The target was a copper-binding protein from Alphaproteobacteria.

Target sequence: MTRSESLMLASLALTFPAATLAGQPDWSHPMPVHVDLSSFKFAPATIRLKAGQPVLLHLVNASSGGHDFTAKDFFAAASVRSSDAAKISKGSIEVAGHQSAEVALVPKAGRYSLRCSHAFHSTLGMKGTILVQ

Starting nanobody, numbered sequentially along the chain: EVQLVESGGGLVQPGGSLTLSCAASGSTFSRNSFAWYRQAPGKKRELVAGIDLDGVIAYADSVKGRFTISRDNAKNSVYLQMNSLRAEDTAVYYCAVELPQHPGKVHWGQGTLVTVSS

In silico complex, binder last:
Amino acid sequence: MTRSESLMLASLALTFPAATLAGQPDWSHPMPVHVDLSSFKFAPATIRLKAGQPVLLHLVNASSGGHDFTAKDFFAAASVRSSDAAKISKGSIEVAGHQSAEVALVPKAGRYSLRCSHAFHSTLGMKGTILVQ
Amino acid sequence: EVQLVESGGGLVQPGGSLTLSCAASGSTFSRNSFAWYRQAPGKKRELVAGIDLDGVIAYADSVKGRFTISRDNAKNSVYLQMNSLRAEDTAVYYCAVELPQHPGKVHWGQGTLVTVSS
């Protein structure tokens, strides 16, 4: 009387999850946000954004001189689209005269300072606020 | 390098007028933004007025309506017309420039003294 039982290896199938991590921003339709950079002002000077909503920040410098969009705490708190990350250096986006720049990001709730770091500019009025609610 | 030479400082009575000049050399003047600063005795140097390469102007609140900044690209010069002078305008006045290739870097002139006193 022999009982032969084939050892059935329970195949733990290594399923490769094709999962991308939850929480990736949807970059397909970012809300456009237009900001004009000119000598001694941002327009608008108060930028109002919705927390968690992807935006396409469109910075336009129609003046001849360089300006920047310096908002260290804003960029540090935001989720920046990886292809745009190199456009931000030390919490700042430089925009040369007659140029523009675009950065997609998801802002975090808060109130953030905005300034131009070019000499004289913020002291003479090139500063603002980013309000993310 | 850029060199800045201020002139036109002096002694003036309250309510008087004075024109400061800043001659710039060693750089392409028309591609630069300029400012006037001042430093009163025992105080920090403060910005008075700025003018960019497009001729866009801004003033500190304390001088609005009394001071006028201008530039003359043909003479490589920046001017500060000071009217209705007050004792609190007494300071050393400095011309300053930002070069477009070095954002945030300021080059200073040597300064010119303005004394507003009876």

All structures were modelled, so every effect on binding is a prediction rather than a measurement.

## Step 1: Positions 52 and 98

Computed binding went down sharply with the binder substitutions Asp52Gly and Glu98Gln. In the starting design, Asp52 in CDR2 hydrogen-bonded to target Ser39, and Glu98 in CDR3 to target His118 and the backbone of Ala119. The variant could not be placed reliably, leaving its contacts unknown.

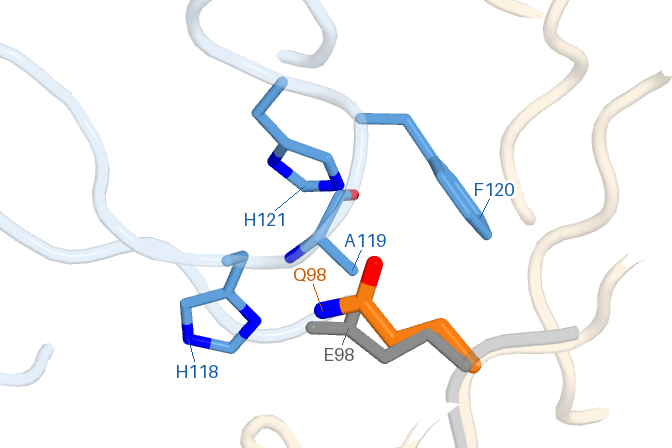
Glu98Gln laid onto the earlier pose, with the old side chain gray, the new one orange and target His118, Ala119, Phe120 and His121 blue. In every panel, a dashed line is a polar contact in that particular model; the text goes by what most predictions agree on, which may be fewer bonds.

## Step 2: Positions 54 and 58

Asp54Ser with Ala58Met, both in CDR2, scored far below the starting design. Asp54 had hydrogen-bonded to target Ser64, while Ala58 rested against target Phe40 and Leu124. Serine may have been too short or methionine too bulky, but no dependable pose emerged to support either explanation.

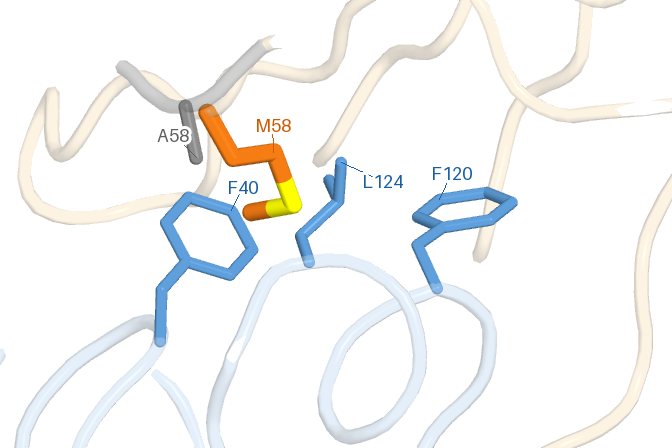
Ala58Met laid onto the earlier pose, beside target Phe40, Phe120 and Leu124.

## Step 3: Positions 52 and 53

With Asp52Thr and Leu53Ser, predicted affinity was much lower. The pair removed the carboxylate that bonded to target Ser39 and the nonpolar side chain covering target Ser64 and Gly65. Either loss could have mattered, and the new binding geometry was uncertain.

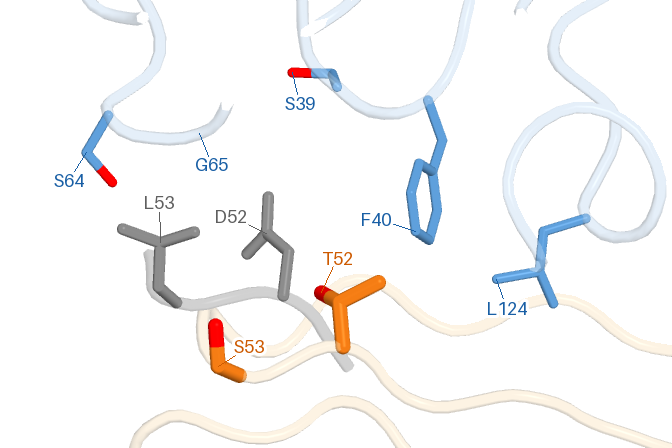
Asp52Thr and Leu53Ser near target Ser39, Phe40, Ser64 and Gly65.

## Step 4: Position 98

Glu98His alone was expected to give a weaker binder. Histidine still lay against target His118, Ala119 and Phe120, but lacked glutamate's hydrogen bonds. It probably occupied the space without supplying the polar interactions that had compensated for a sizeable side chain there.

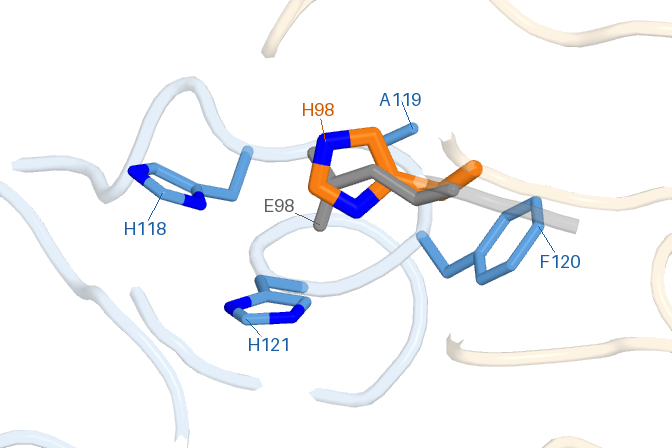
Glu98His beside target His118, Ala119 and Phe120.

## Step 5: Position 34

Phe34Met in CDR1 left computed binding essentially unchanged and was not retained. Either side chain only grazed target Phe120, consistent with a minor role in recognition. Binder Leu53 lost contact with target Gly65 at no evident cost.

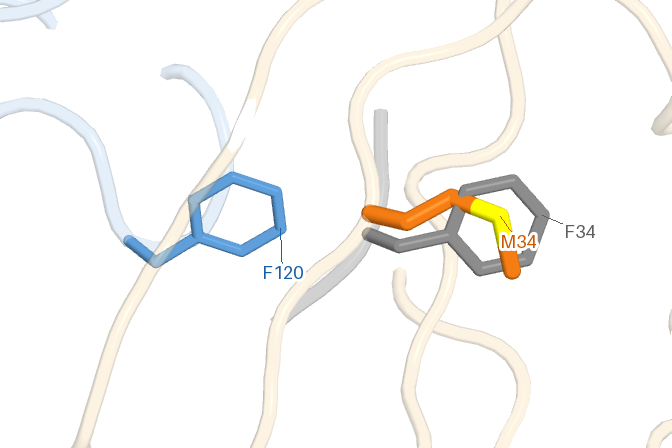
Phe34Met with target Phe120.

## Step 6: Positions 50, 58 and 97

The modelled interface improved with Gly50Ala, Ala58Gly and Val97Ile, and this variant became the working design. In CDR2, Ala50 gained packing against target Phe120, whereas Gly58 largely withdrew from target Phe40 and Leu124. In CDR3, position 97 remained peripheral and Ala96 lost contact with target Phe120. No single substitution could be credited.

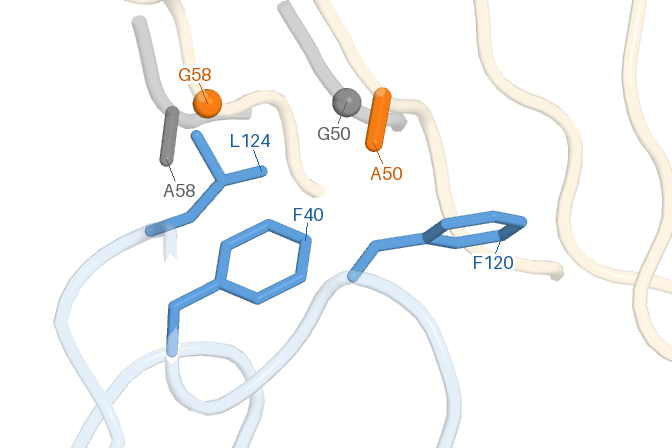
Gly50Ala and Ala58Gly among target Phe40, Phe120 and Leu124.

## Step 7: Positions 50 and 59

The reversion Ala50Gly, combined with Tyr59Arg, scored above the working design, and both were carried forward. Gly50 gave up close contact with target Phe120, while position 59 in CDR2 only brushed target Leu124 before and after.

Elsewhere, binder Glu98 gained a hydrogen bond to target His121, and binder Gly104 formed a backbone bond with target Ser117. Glu98 also released target Ala119, and framework Tyr37 released target Phe120. The benefit may therefore have been indirect.

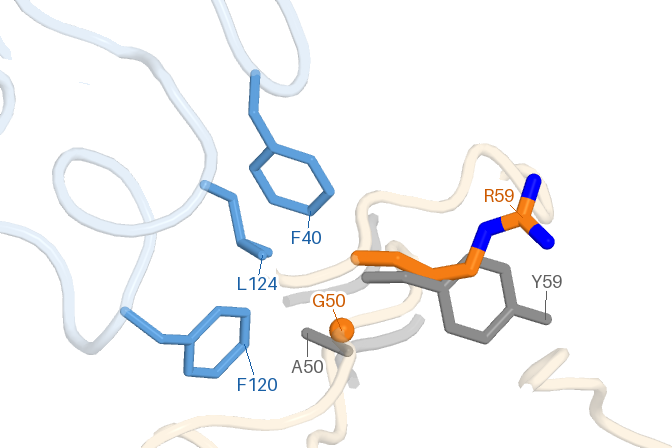
Ala50Gly and Tyr59Arg with target Phe40, Phe120 and Leu124.

## Step 8: Positions 35, 58 and 104

Ala35Trp, Gly58Trp and Gly104Ile together lowered predicted affinity greatly. Ala35 in CDR1 had sat against target Phe120, Gly58 near target Phe40 and Leu124, and Gly104 had bonded to the backbone of target Ser117. Enlarging these small residues plausibly caused crowding, although no reliable complex was obtained.

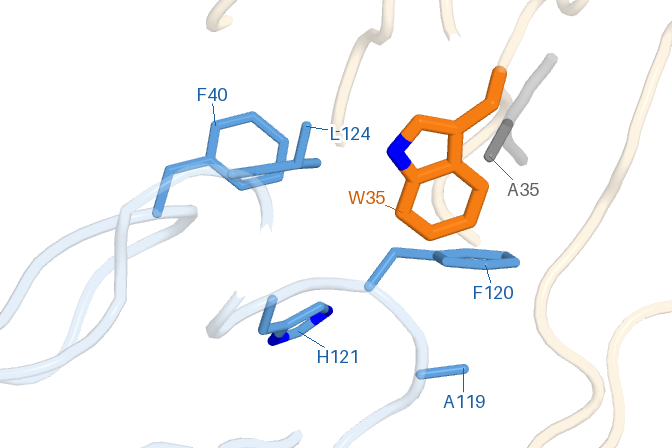
Ala35Trp near target Phe40, Phe120 and Leu124.

## Step 9: Position 98

Computed binding went up with Glu98Val, which entered the working design. Valine kept the contact with target Phe120 but surrendered the hydrogen bonds to target His118 and His121. A backbone bond between binder Pro103 and target Ala119 replaced that between binder Gly104 and target Ser117, and binder Ser33 lost contact with target Phe120.

A compact nonpolar residue probably suited the aromatic ring and let CDR3 settle differently. Burying a carboxylate also requires stripping away water, a cost its hydrogen bonds do not always repay.

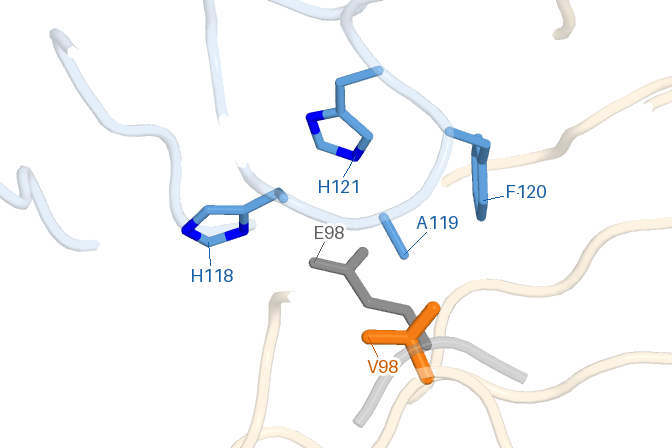
Glu98Val beside target His118, Ala119, Phe120 and His121.

## Step 10: Position 50

Tested alone, Gly50Ala scored below the working design. Alanine again pressed against target Phe120, which glycine scarcely reached, so the contacts did not explain the decline. The result suggested that the gain in step 6 had come from the accompanying substitutions, although the surrounding sequence had since changed.

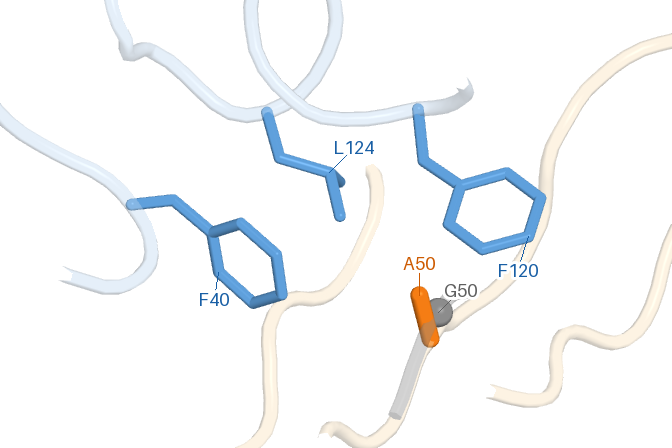
Gly50Ala with target Phe40, Phe120 and Leu124.

## Step 11: Positions 51, 54 and 56

A variant carrying Ile51Tyr, Asp54Ser and Val56Ile in CDR2 was expected to be a much weaker binder. Ile51 had hardly met the target, whereas Asp54 bonded to target Ser64 and Val56 leaned on target Ser39. As in step 2, which shared Asp54Ser, the pose was unresolved. This cast suspicion on that substitution without isolating it.

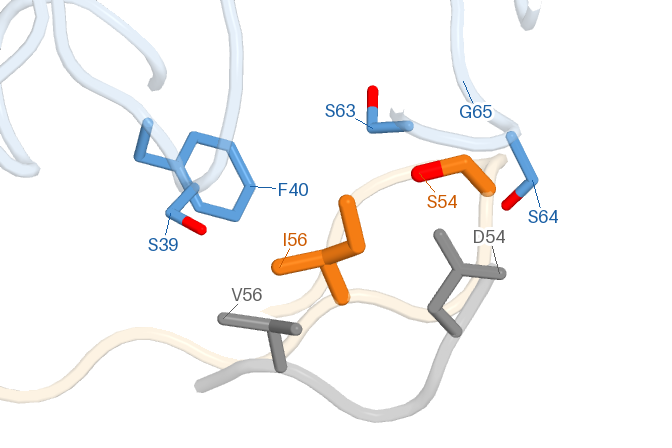
Val56Ile and Asp54Ser near target Ser39, Phe40 and Ser64.

## Step 12: Positions 57, 103 and 105

Predicted affinity was lower with Ile57Phe, Pro103His and Lys105Ile. In CDR3, His103 kept the backbone bond to target Ala119 and added hydrogen bonds to target Glu94, Ser117 and His118, while binder positions 57 and 105 stayed marginal. However, binder Val98 lost its packing against target Phe120, which may have outweighed the new polar contacts.

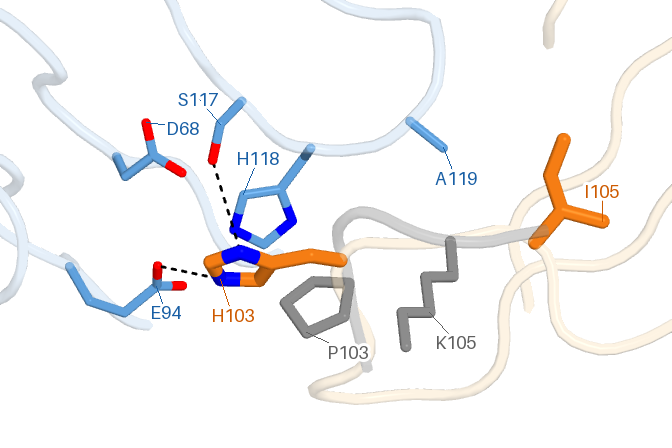
Pro103His and Lys105Ile with target Glu94, Ser117, His118 and Ala119.

## Step 13: Positions 53 and 56

After Leu53Thr and Val56Leu, the modelled interface deteriorated severely. Thr53 exchanged leucine's packing for hydrogen bonds to target Ser64 and the Gly65 backbone. Leu56, although larger than valine, lost close contact with target Ser39. The added bonds apparently could not compensate for a looser fit against these target loops.

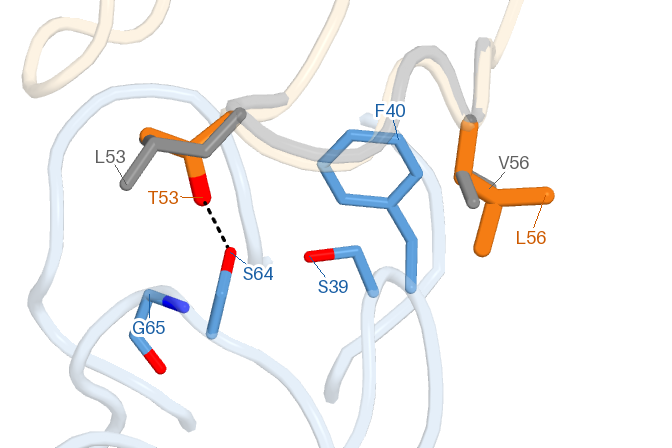
Leu53Thr and Val56Leu beside target Ser39, Phe40, Ser64 and Gly65.

## Step 14: Position 98

Val98Trp sent computed binding steeply down. Tryptophan lay against target His118 and Ala119 instead of Phe120, and binder Pro103 lost its packing with target His118 and its backbone bond to Ala119. The large ring seemingly displaced that part of CDR3, suggesting that size mattered here as well as hydrophobicity.

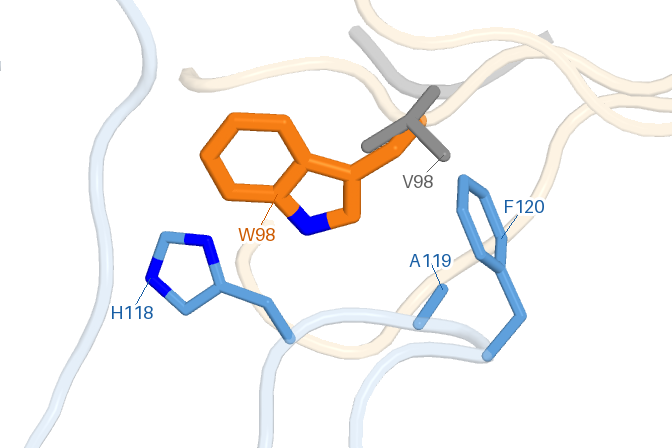
Val98Trp with target His118, Ala119 and Phe120.

## Step 15: Positions 52, 57 and 98

The combination of Asp52Glu, Ile57Thr and Val98Glu scored far below the working design. The longer Glu52 hydrogen-bonded to target His121 instead of Ser39, and binder Asp54 lost its bonds to target Ser64. Thr57 remained peripheral. Glu98 bonded to target His118 and Ala119, but binder Pro103 lost its backbone bond. Given step 9, the return of Glu98 probably explained part of the decline.

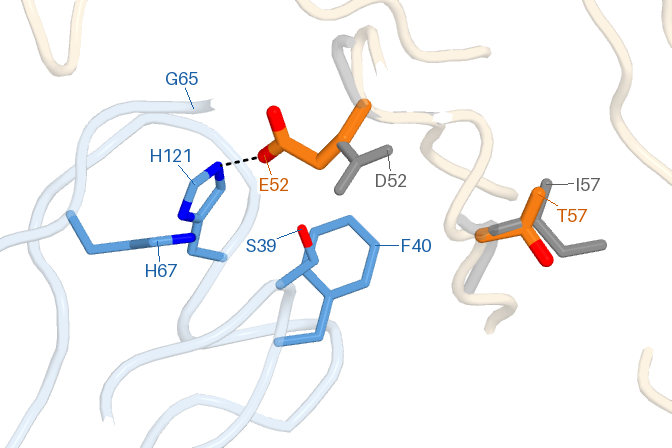
Asp52Glu and Ile57Thr near target Ser39, Phe40 and His121.

## Step 16: Positions 56 and 58

Val56Glu with Gly58Tyr gave a far lower predicted affinity. The pair introduced charge where valine had met target Ser39, and an aromatic ring where glycine had left room near target Phe40 and Leu124. Either could have disturbed the fit, but the variant's placement was too uncertain to tell.

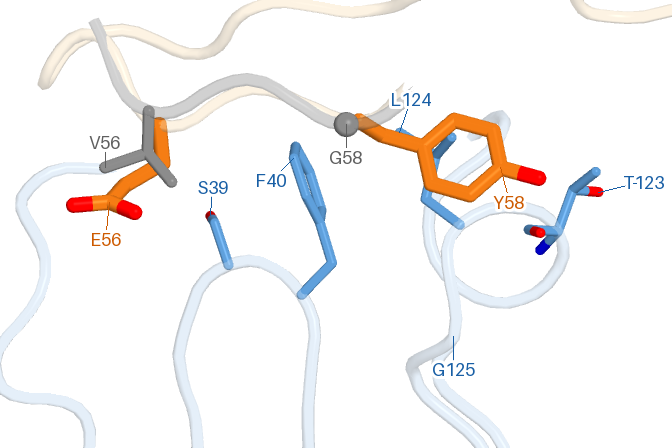
Val56Glu and Gly58Tyr laid onto the earlier pose, near target Ser39, Phe40 and Leu124.

## Step 17: Position 35

Ala35Tyr by itself made the modelled interface deteriorate greatly. Tyrosine reached target Leu124 as well as Phe120, and binder Tyr37 and Val106 gained contact with that phenylalanine. Yet binder Pro103 lost its hold on target His118 and Ala119, as in step 14. Extra bulk beside target Phe120 probably prevented CDR3 from seating closely.

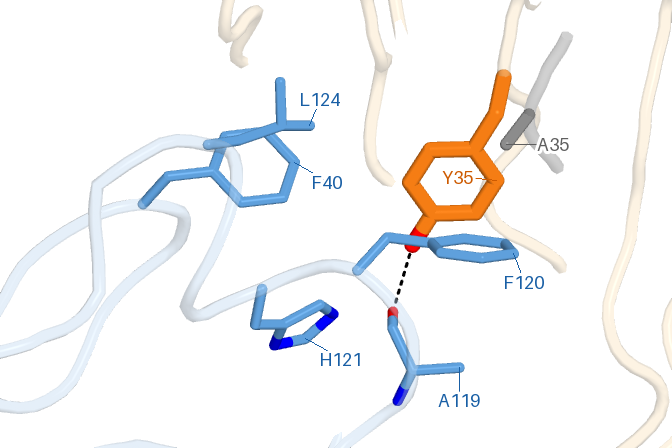
Ala35Tyr among target Phe40, Ala119, Phe120 and Leu124.

## Step 18: Positions 53 and 104

Leu53Lys and Gly104Ser were expected to yield a far weaker binder. Lysine preserved the contacts with target Ser64 and Gly65, and Ser104, like glycine, only skirted target Ser117 to Ala119. Binder Asp54 lost its packing against target Ser64, but so modest a change did not readily explain the large effect.

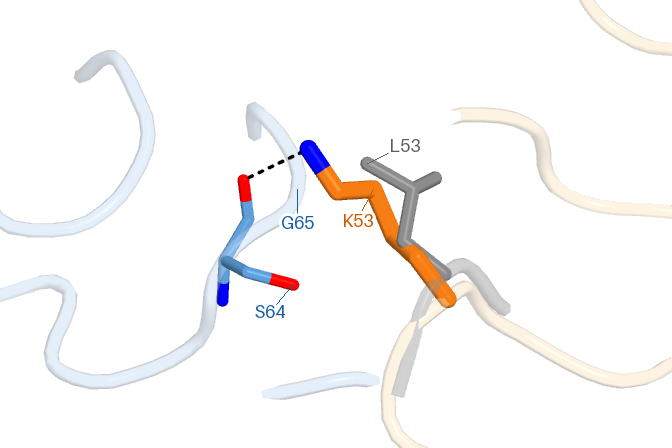
Leu53Lys beside target Ser64 and Gly65.

## The final design and the target's preferences

The best variant was the working design from step 9, which scored far above the start and differed from it by Ala58Gly, Tyr59Arg, Val97Ile and Glu98Val.

Final sequence: EVQLVESGGGLVQPGGSLTLSCAASGSTFSRNSFAWYRQAPGKKRELVAGIDLDGVIGRADSVKGRFTISRDNAKNSVYLQMNSLRAEDTAVYYCAIVLPQHPGKVHWGQGTLVTVSS

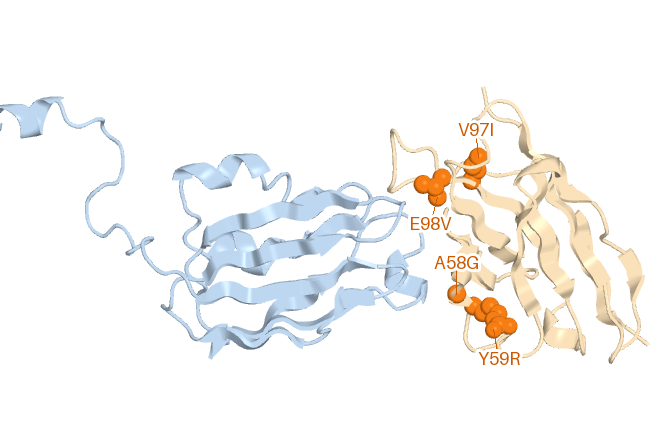
The final complex, with the target pale blue, the binder pale orange and side chains that differ from the start as orange spheres.

The predictions favored compact, nonpolar surroundings for target Phe120. Binder Ala35 and Val98 supplied these, together with framework Leu47, which also met the helical target residues Thr123 and Leu124. Alongside them, binder Pro103 rested on target His118 and bonded through its backbone to Ala119. At the neighboring target loops, the preferred CDR2 kept the short acidic residues Asp52 and Asp54 for hydrogen bonds to target Ser39 and Ser64, with aliphatic Leu53 and Val56 providing packing. Those four positions were varied only in combinations, so their individual requirements remained less certain.

The models also favored glycine at binder position 50 and, more tentatively, a small residue at 58. They disfavored large aromatic side chains at 35 and 98, as well as combinations placing polar or charged residues at 53 or 56. Additional hydrogen bonds did not raise predicted affinity when they came at the expense of close nonpolar packing.